Target, a DUF3847 domain-containing protein from Actinomycetes: MASQIEQRRKSLGGQIAQNTRWGHHEKAQEARRELHFLNAEEYIKNLVDSFPPLTPEQRDRLADLLRGA

Starting design, a 92-residue minibinder: SKFFKRLLKLLSGNNSEVAQIFIAGVVDEDVKETYRKSDDEEEFGNFLGKRFKKKLEKAGLLTPEIEKQIAKVRKPLFEFFDEMMKILEDDD

The predicted pose of the binder on its target:
């Protein structure tokens, strides 16, 4: 599982380098954004997995908090 | 954008509401402005921790366990926001 994510990161790095070299800057930027998203996804998954499970009442209160933000 | 839809998939699991709080911070203009003004990841992480702690306190959700966890995750929380801001600012 970890090796598949690392392979994806490596592939995106190659896509960034190759598209930059050939002047395909839109494609390089999209690959760069995808790489940032893979990193963000890993961080958010680890963050939420580290919190205690919420009760239905706590989940409802959090939903209200997001609507009131 | 397709990245926002992918983040929303995190909302189907346990603690998905915690993810929503952190994701909502990415679109919050006060948080984004503070990110742009900060030159220190520790300073921004502390800002985020205090902000989410206060929001949870107002909703009656702040427990000692959750408060301790917020303090522990300040660095990964900054890393998440930093990556997301790179995506969002590049869409300009």
């Amino acid at each position: 599982m970890a090796s598949q994510i690392e392979q994806r990161r490596k592939s995106l790095g190659g896509q960034i380098a190759q598209n930059t070299r050939w002047g395909h800057h839109e494609k390089a930027q999209e690959a760069r954004r995808e790489l940032h998203f893979l990193n963000a996804e890993e961080y958010i998954k680890n963050l939420v997995d580290s919190f205690p499970p919420l009760t239905p009442e706590q989940r409802d209160r959090l939903a209200d908090l997001l609507r009131g933000a | 954008s397709k990245f926002f839809k992918r983040l929303l998939k995190l909302l189907s699991g346990n603690n998905s509401e915690v993810a929503q709080i952190f994701i909502a911070g990415v679109v919050d203009e006060d948080v984004k402005e503070t990110y742009r003004k900060s030159d220190d990841e520790e300073e921004f992480g502390n800002f985020l921790g205090k902000r989410f702690k206060k929001k949870l306190e107002k909703a009656g959700l702040l427990t000692p366990e959750i408060e301790k966890q917020i303090a522990k995750v300040r660095k990964p929380l900054f890393e998440f926001f930093d990556e997301m801001m790179k995506i969002l600012e590049d869409d300009d």

The site runs along a largely helical stretch of the target. At one end, charged Glu30, Arg33 and Glu34 adjoin His36 and Phe37. A mostly nonpolar strip through Ala40, Tyr43, Ile44 and Leu47 leads to a loop bearing Phe51, Pro52 and Leu54, then to a helix presenting Arg59, Leu62, Leu65 and Leu66. The binder engages this surface chiefly through helices 1, 2 and 5. All structures and binding outcomes here are computer predictions, not measurements.

## Variant 1: K55I + I66Y

Binder Lys55, in helix 4, grazes target Leu65, while Ile66, in helix 5, only brushes Phe51, Pro52 and Leu54. The pair of substitutions is predicted to be advantageous and becomes the working design.

Tyr66 lies against all three loop residues and hydrogen-bonds to the Pro52 backbone, whereas Ile55 sits lightly near target Leu62 and Leu65. Tyrosine plausibly suits a loop offering both nonpolar surface and exposed backbone, although its contribution is not isolated.

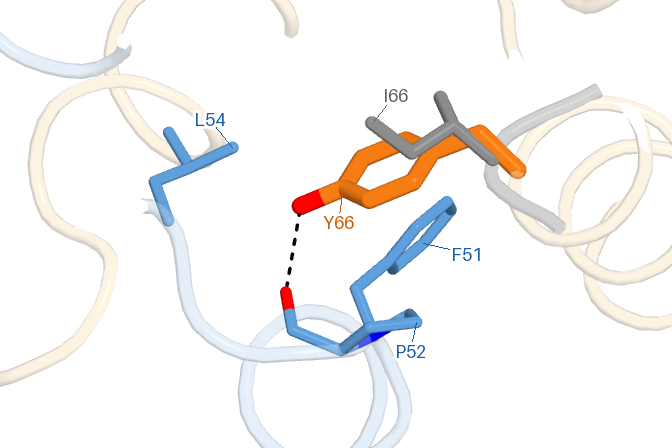
I66Y beside target Phe51, Pro52 and Leu54, with the old side chain gray, the new one orange and target residues blue. Dashes in these pictures mark polar contacts in a single prediction; the discussion ignores those that don't recur across predictions.

## Variant 2: E83D

Glu83, in binder helix 5, hydrogen-bonds to target His36 and also contacts Asn39, Ala40 and Tyr43. Shortening it is predicted to be neutral, and the working design stands.

Asp83 keeps the His36 bond and the Ala40 contact but no longer reaches Asn39 or Tyr43, suggesting that those outer contacts are dispensable here.

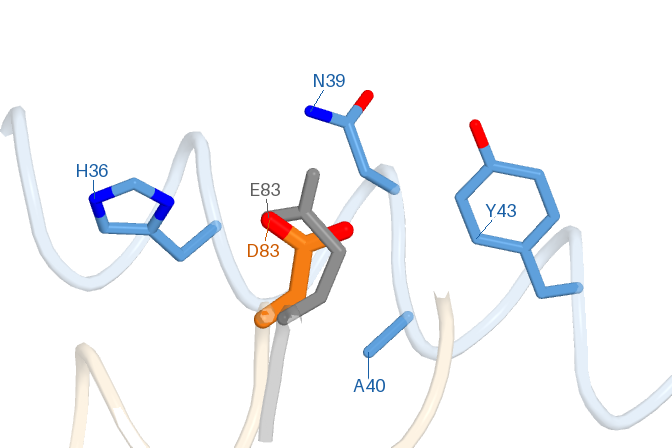
E83D with target His36, Asn39, Ala40 and Tyr43.

## Variant 3: I55N + K86R

Binder Ile55 skims target Leu62 and Leu65, and Lys86, in helix 5, rests against His36. The modelled interaction gets weaker, so neither substitution is kept.

Arg86 preserves the His36 contact, but Asn55 has no stable partner, and binder Leu77 loses target Leu47. A small polar residue may be a poor neighbor for the leucines, though the arginine could also contribute.

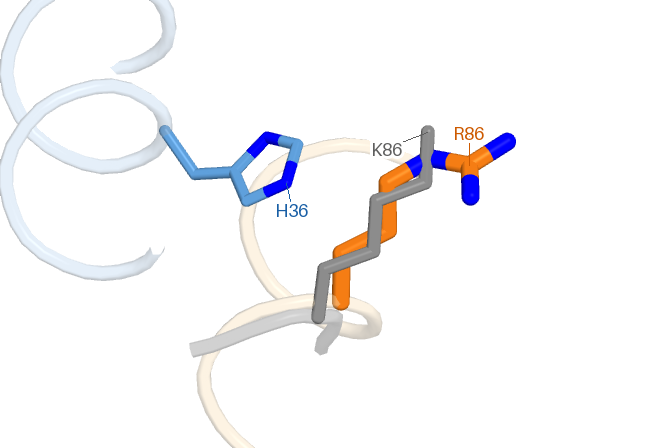
K86R next to target His36.

## Variant 4: V18A + I21V

In binder helix 2, Val18 lightly touches target Phe51, Leu54 and Leu62, and Ile21 leans on Leu62. This variant is far less likely to bind, by the model, and is dropped.

No reliable bound arrangement emerges, so new contacts cannot be assigned. Both substitutions remove carbon facing a hydrophobic patch, which may leave it underfilled.

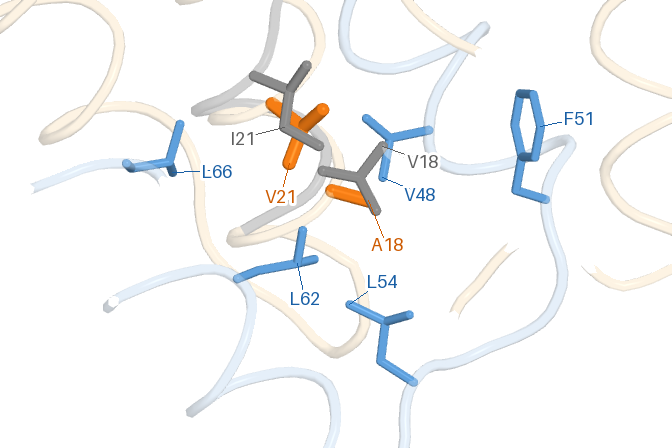
V18A + I21V with target Val48, Phe51, Leu54, Leu62 and Leu66.

## Variant 5: F3N + P76M

Phe3, in binder helix 1, covers target Arg33, Glu34 and Phe37; Pro76, in helix 5, meets Leu47. The combination is predicted to be strongly deleterious and is not retained.

Asn3 makes only glancing contact with Arg33 and Phe37, while Met76 spreads across Tyr43, Asn46 and Leu47. Losing the aromatic cover is the likelier cause, and the broader reach of methionine does not rescue the variant.

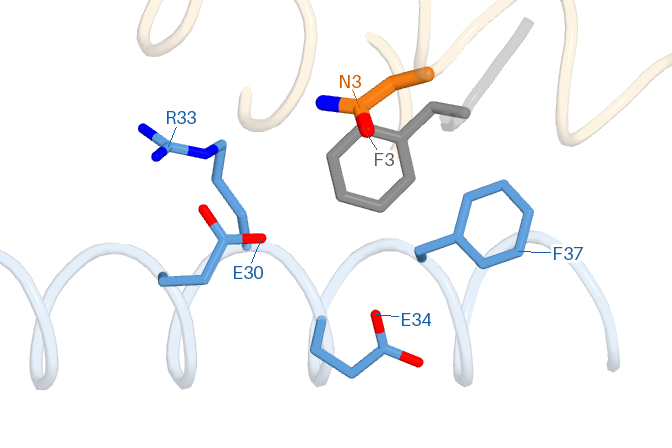
F3N with target Glu30, Arg33, Glu34 and Phe37.

## Variant 6: N15A + E17S

Binder Asn15, in the loop before helix 2, hydrogen-bonds to the backbone of target Val48, Phe51 and Leu54. Nearby Glu17 lies along Arg59, Leu62 and Ala63. The variant underperforms by a wide margin in silico and is set aside.

Ala15 holds no lasting contact. Ser17 stays beside Arg59 and Leu62 and bonds to the Arg59 backbone. Since a methyl group cannot replace the amide's hydrogen bonds, losing the grip on the target loop probably matters, although the removed negative charge may too.

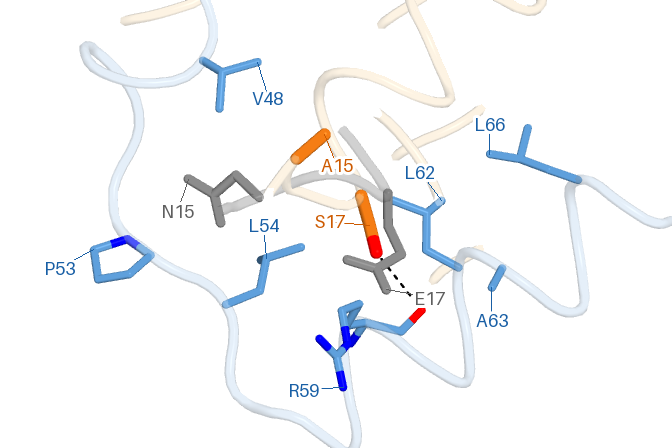
N15A + E17S with target Val48, Pro53, Leu54, Arg59, Leu62, Ala63 and Leu66.

## Variant 7: K2E + E83K

Binder Lys2, in helix 1, forms a salt bridge with target Glu30, and Glu83 bonds to His36. Reversing both charges is predicted to be severely damaging, leaving the working design unchanged.

The model cannot place this binder with confidence. Glu2 would face a like charge, and Lys83 cannot accept a hydrogen bond as a carboxylate does; either could be responsible.

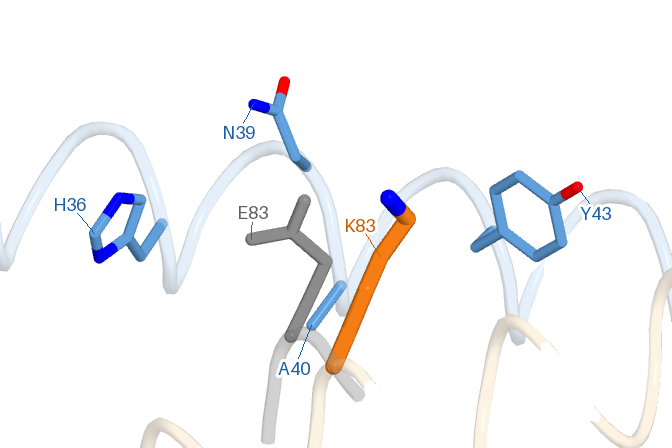
E83K with target His36, Asn39, Ala40 and Tyr43.

## Variant 8: I21F

Binder Ile21 contacts target Leu62 from helix 2. With phenylalanine in its place, the modelled interaction gets stronger, and this becomes the working design.

Phe21 settles against Leu66 instead. Elsewhere, binder Ser16 gains a hydrogen bond and Glu17 a salt bridge to target Arg59, while Ala19 meets Val48. The larger ring appears to seat helix 2 more favorably, consistent with the poor result when positions 18 and 21 shrink together.

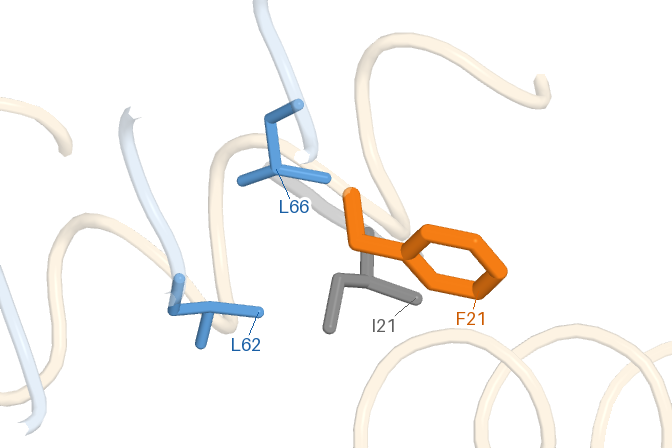
I21F beside target Leu62 and Leu66.

## Variant 9: R6F + F80G

Arg6, in binder helix 1, pairs with target Glu34 and lies against Phe37. Phe80, in helix 5, covers Ala40 and Ile44. By the model, the variant is much less likely to bind, and it is discarded.

Its placement on the target is uncertain. Phenylalanine cannot form the salt bridge, and glycine both removes a large hydrophobic side chain and tends to destabilize helices, so either may account for the decline.

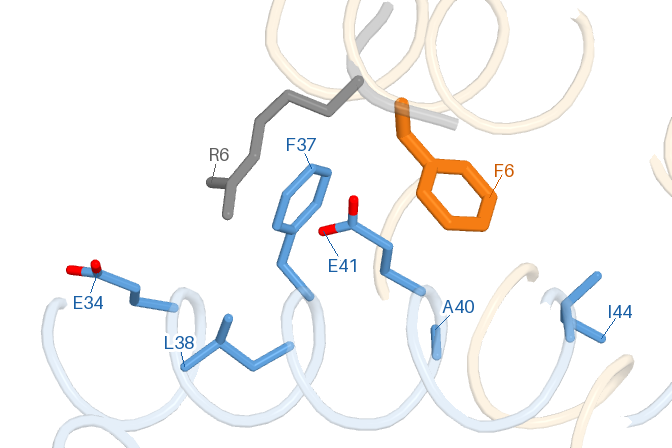
R6F with target Glu34, Phe37, Leu38, Ala40, Glu41 and Ile44.

## Variant 10: E79N + D90T

Along binder helix 5, Glu79 touches target Tyr43 and Asp90 touches Arg33. Replacing both acids is predicted to be beneficial, and both substitutions enter the working design.

Asn79 retains Tyr43. Thr90 contacts Gln29 and forms a hydrogen bond with Arg33 involving backbone, while binder Asp91 loses its salt bridge to that arginine. Uncharged polar residues may fit this edge better, but the contacts do not clearly explain the gain.

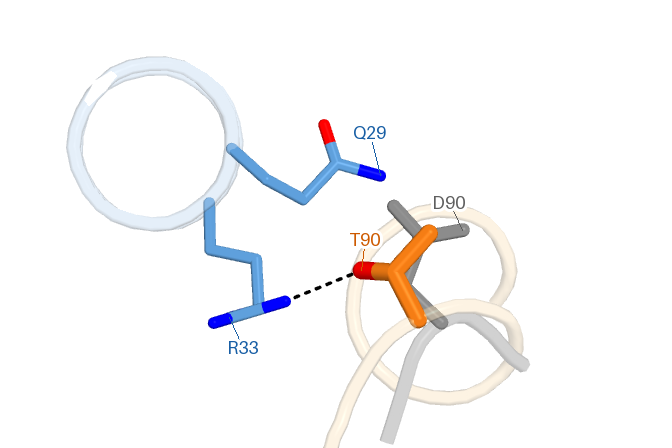
D90T near target Gln29 and Arg33.

## Variant 11: I55Y + E83T

Binder Ile55 brushes target Leu62, Leu65 and Leu66. Glu83 now hydrogen-bonds to both His36 and Asn39, alongside Ala40 and Tyr43. This pair underperforms in silico and is not carried forward.

Tyr55 engages all three leucines and bonds to the Leu62 backbone. Thr83 still touches His36 and Ala40 but makes no hydrogen bond. As the similarly short aspartate is tolerated, the missing His36 bond or negative charge is a likelier cause than length; a cost from tyrosine remains possible.

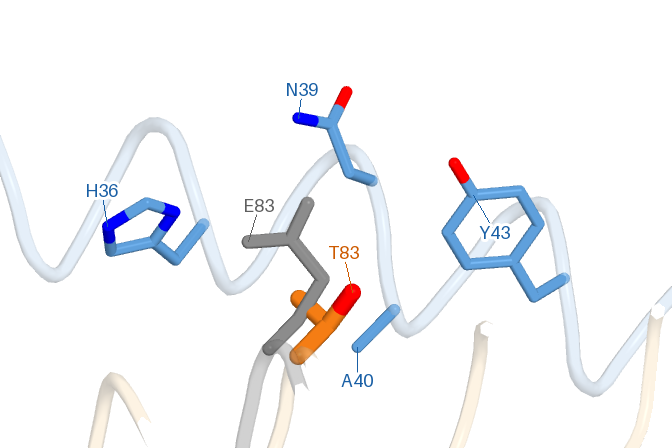
E83T with target His36, Asn39, Ala40 and Tyr43.

## Variant 12: L10R

Leu10, in binder helix 1, rests against target Glu41 and Lys45. Arginine is predicted to be tolerated, without benefit, so leucine stays.

Arg10 forms a salt bridge with Glu41 and gives up Lys45. The new ion pair may simply offset lost packing and the cost of approaching a positive lysine.

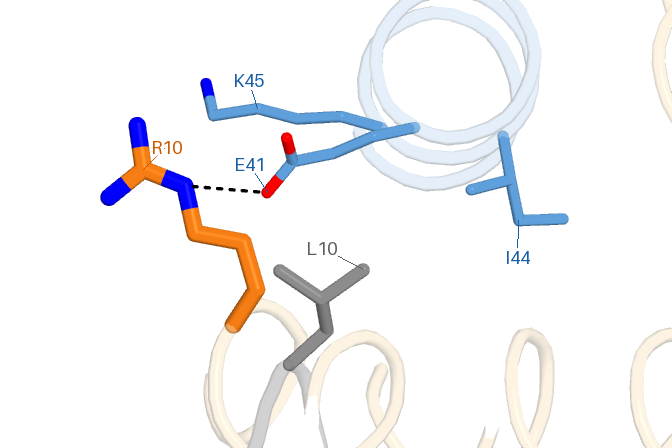
L10R with target Glu41, Ile44 and Lys45.

## Variant 13: E65K

Binder Glu65, in helix 5, lies against target Pro52. The modelled interaction is essentially unchanged by the charge reversal, which is not adopted.

Lys65 only grazes the proline. With no charged partner among its contacts, this position seems to contribute little.

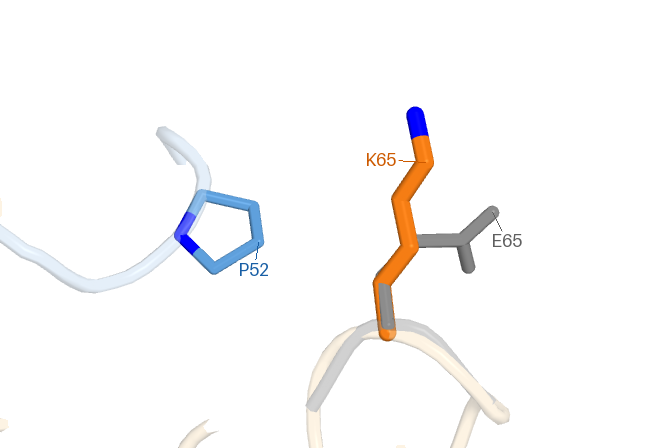
E65K beside target Pro52.

## Variant 14: Q69N + E83Q

Gln69, in binder helix 5, hydrogen-bonds to target Ser50 and contacts Phe51, while Glu83 bonds to His36 and Asn39. Together the substitutions are predicted to be highly deleterious, and neither is kept.

Asn69 loses steady contact, whereas Gln83 reproduces the glutamate's contacts. This points to the shorter amide falling short of Ser50. However, every variant lacking an acid at position 83 fares worse, so charge may also matter.

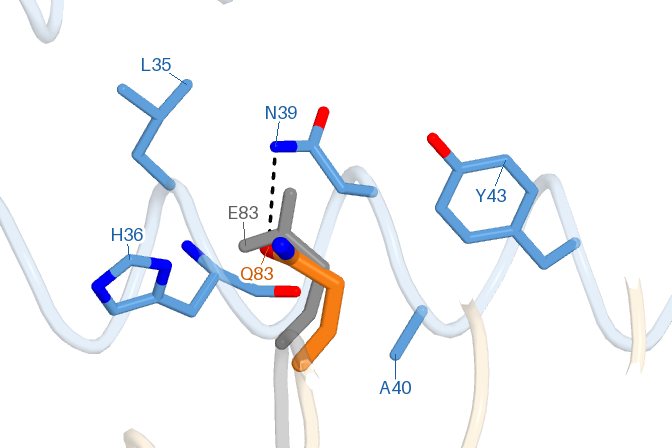
E83Q with target Leu35, His36, Asn39, Ala40 and Tyr43.

## Variant 15: V18L + I87V

Binder Val18 contacts target Phe51, and Ile87, in helix 5, touches Arg33, His36 and Phe37. The modelled interaction weakens, and the working design remains in place.

Leu18 adds Leu62, while Val87 loses Arg33. Binder Ser16 also loses its bond to target Arg59. Leucine may nudge helix 2 out of position, though this variant cannot separate the two effects.

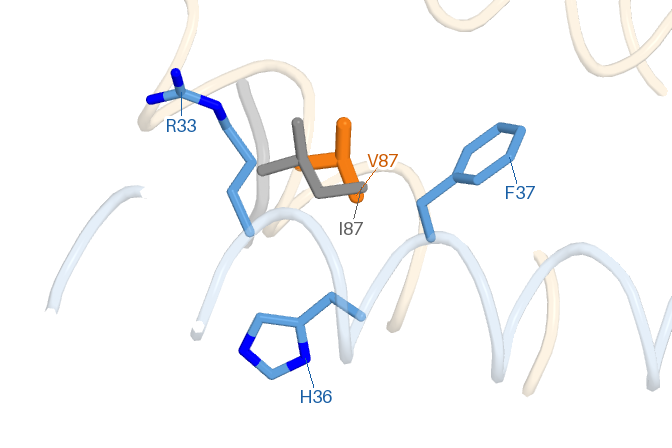
I87V with target Arg33, His36 and Phe37.

## Variant 16: V73K + T90D

In binder helix 5, Val73 sits against target Leu47 and Phe51, and Thr90 meets Gln29 and Arg33. The result is less likely to bind, by the model, and is not pursued.

Lys73 trades Phe51 for Ser50, binder Gln69 loses its bond to that serine, and Asp90 is left with only faint contacts. A charge probably suits the hydrophobic patch poorly, and restoring aspartate may undo part of the earlier gain.

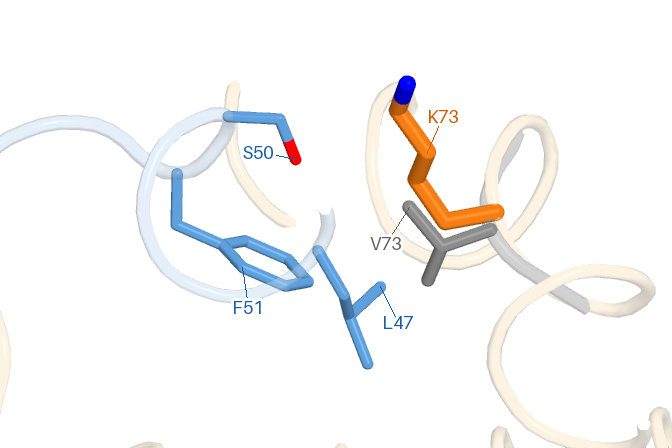
V73K with target Leu47, Ser50 and Phe51.

## Variant 17: I87V + D91E

Binder Ile87 contacts target Arg33, His36 and Phe37, while Asp91, in the terminal loop, just reaches Arg33. The pair is predicted to be neutral, and the working design is retained.

Val87 again loses Arg33, and Glu91 remains marginal. Valine thus seems acceptable at position 87, making V18L the likelier liability in variant 15.

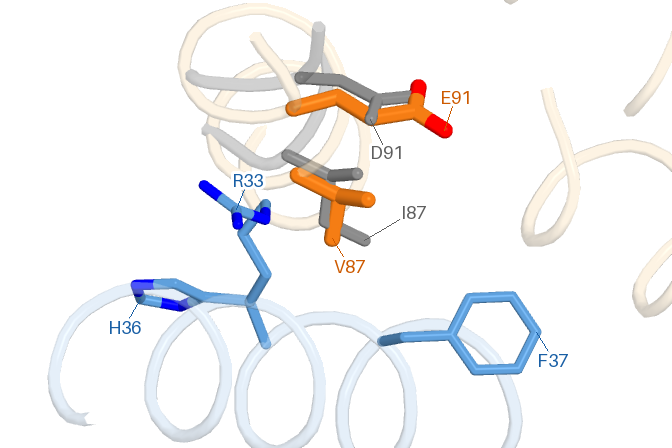
I87V + D91E with target Arg33, His36 and Phe37.

## Final design and target preferences

The best design overall is variant 10, carrying I21F + K55I + I66Y + E79N + D90T. It far outperforms the starting design in silico, with a confidently modelled interface.

Final sequence: SKFFKRLLKLLSGNNSEVAQFFIAGVVDEDVKETYRKSDDEEEFGNFLGKRFKKILEKAGLLTPEYEKQIAKVRKPLFNFFDEMMKILETDD

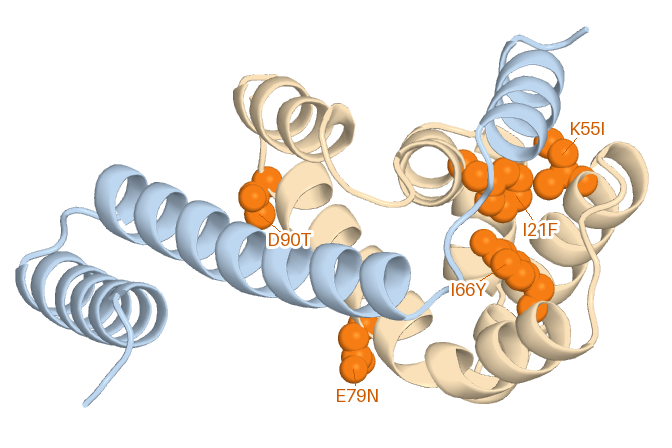
The final complex, with the target pale blue, the binder pale orange and side chains that differ from the start as orange spheres.

The predictions favor hydrophobic coverage along the site. The clearest evidence is for an aromatic at binder position 21, against target Leu66. Around target Leu47 and the Phe51 loop, they favor Tyr66 with compact Val18 and Val73. Binder Phe3 against target Phe37, and Phe80 against Ala40 and Ile44, also appear worth keeping.

The favored polar contacts need suitable reach and chemistry: binder Asn15 to the target backbone around Phe51, Gln69 to Ser50, Glu17 to Arg59, and an acid at position 83 to His36. Positive residues at 2 and 6 complement target Glu30 and Glu34, while uncharged Asn79 and Thr90 are preferred as a pair. Positions 10, 65, 87 and 91 allow some variation.

Most of these preferences are inferred from paired substitutions. With that limit, the predictions argue against shrinking the central hydrophobic side chains, placing charge among them, reversing complementary charges, or cutting back the amides at 15 and 69, even when new contacts appear elsewhere.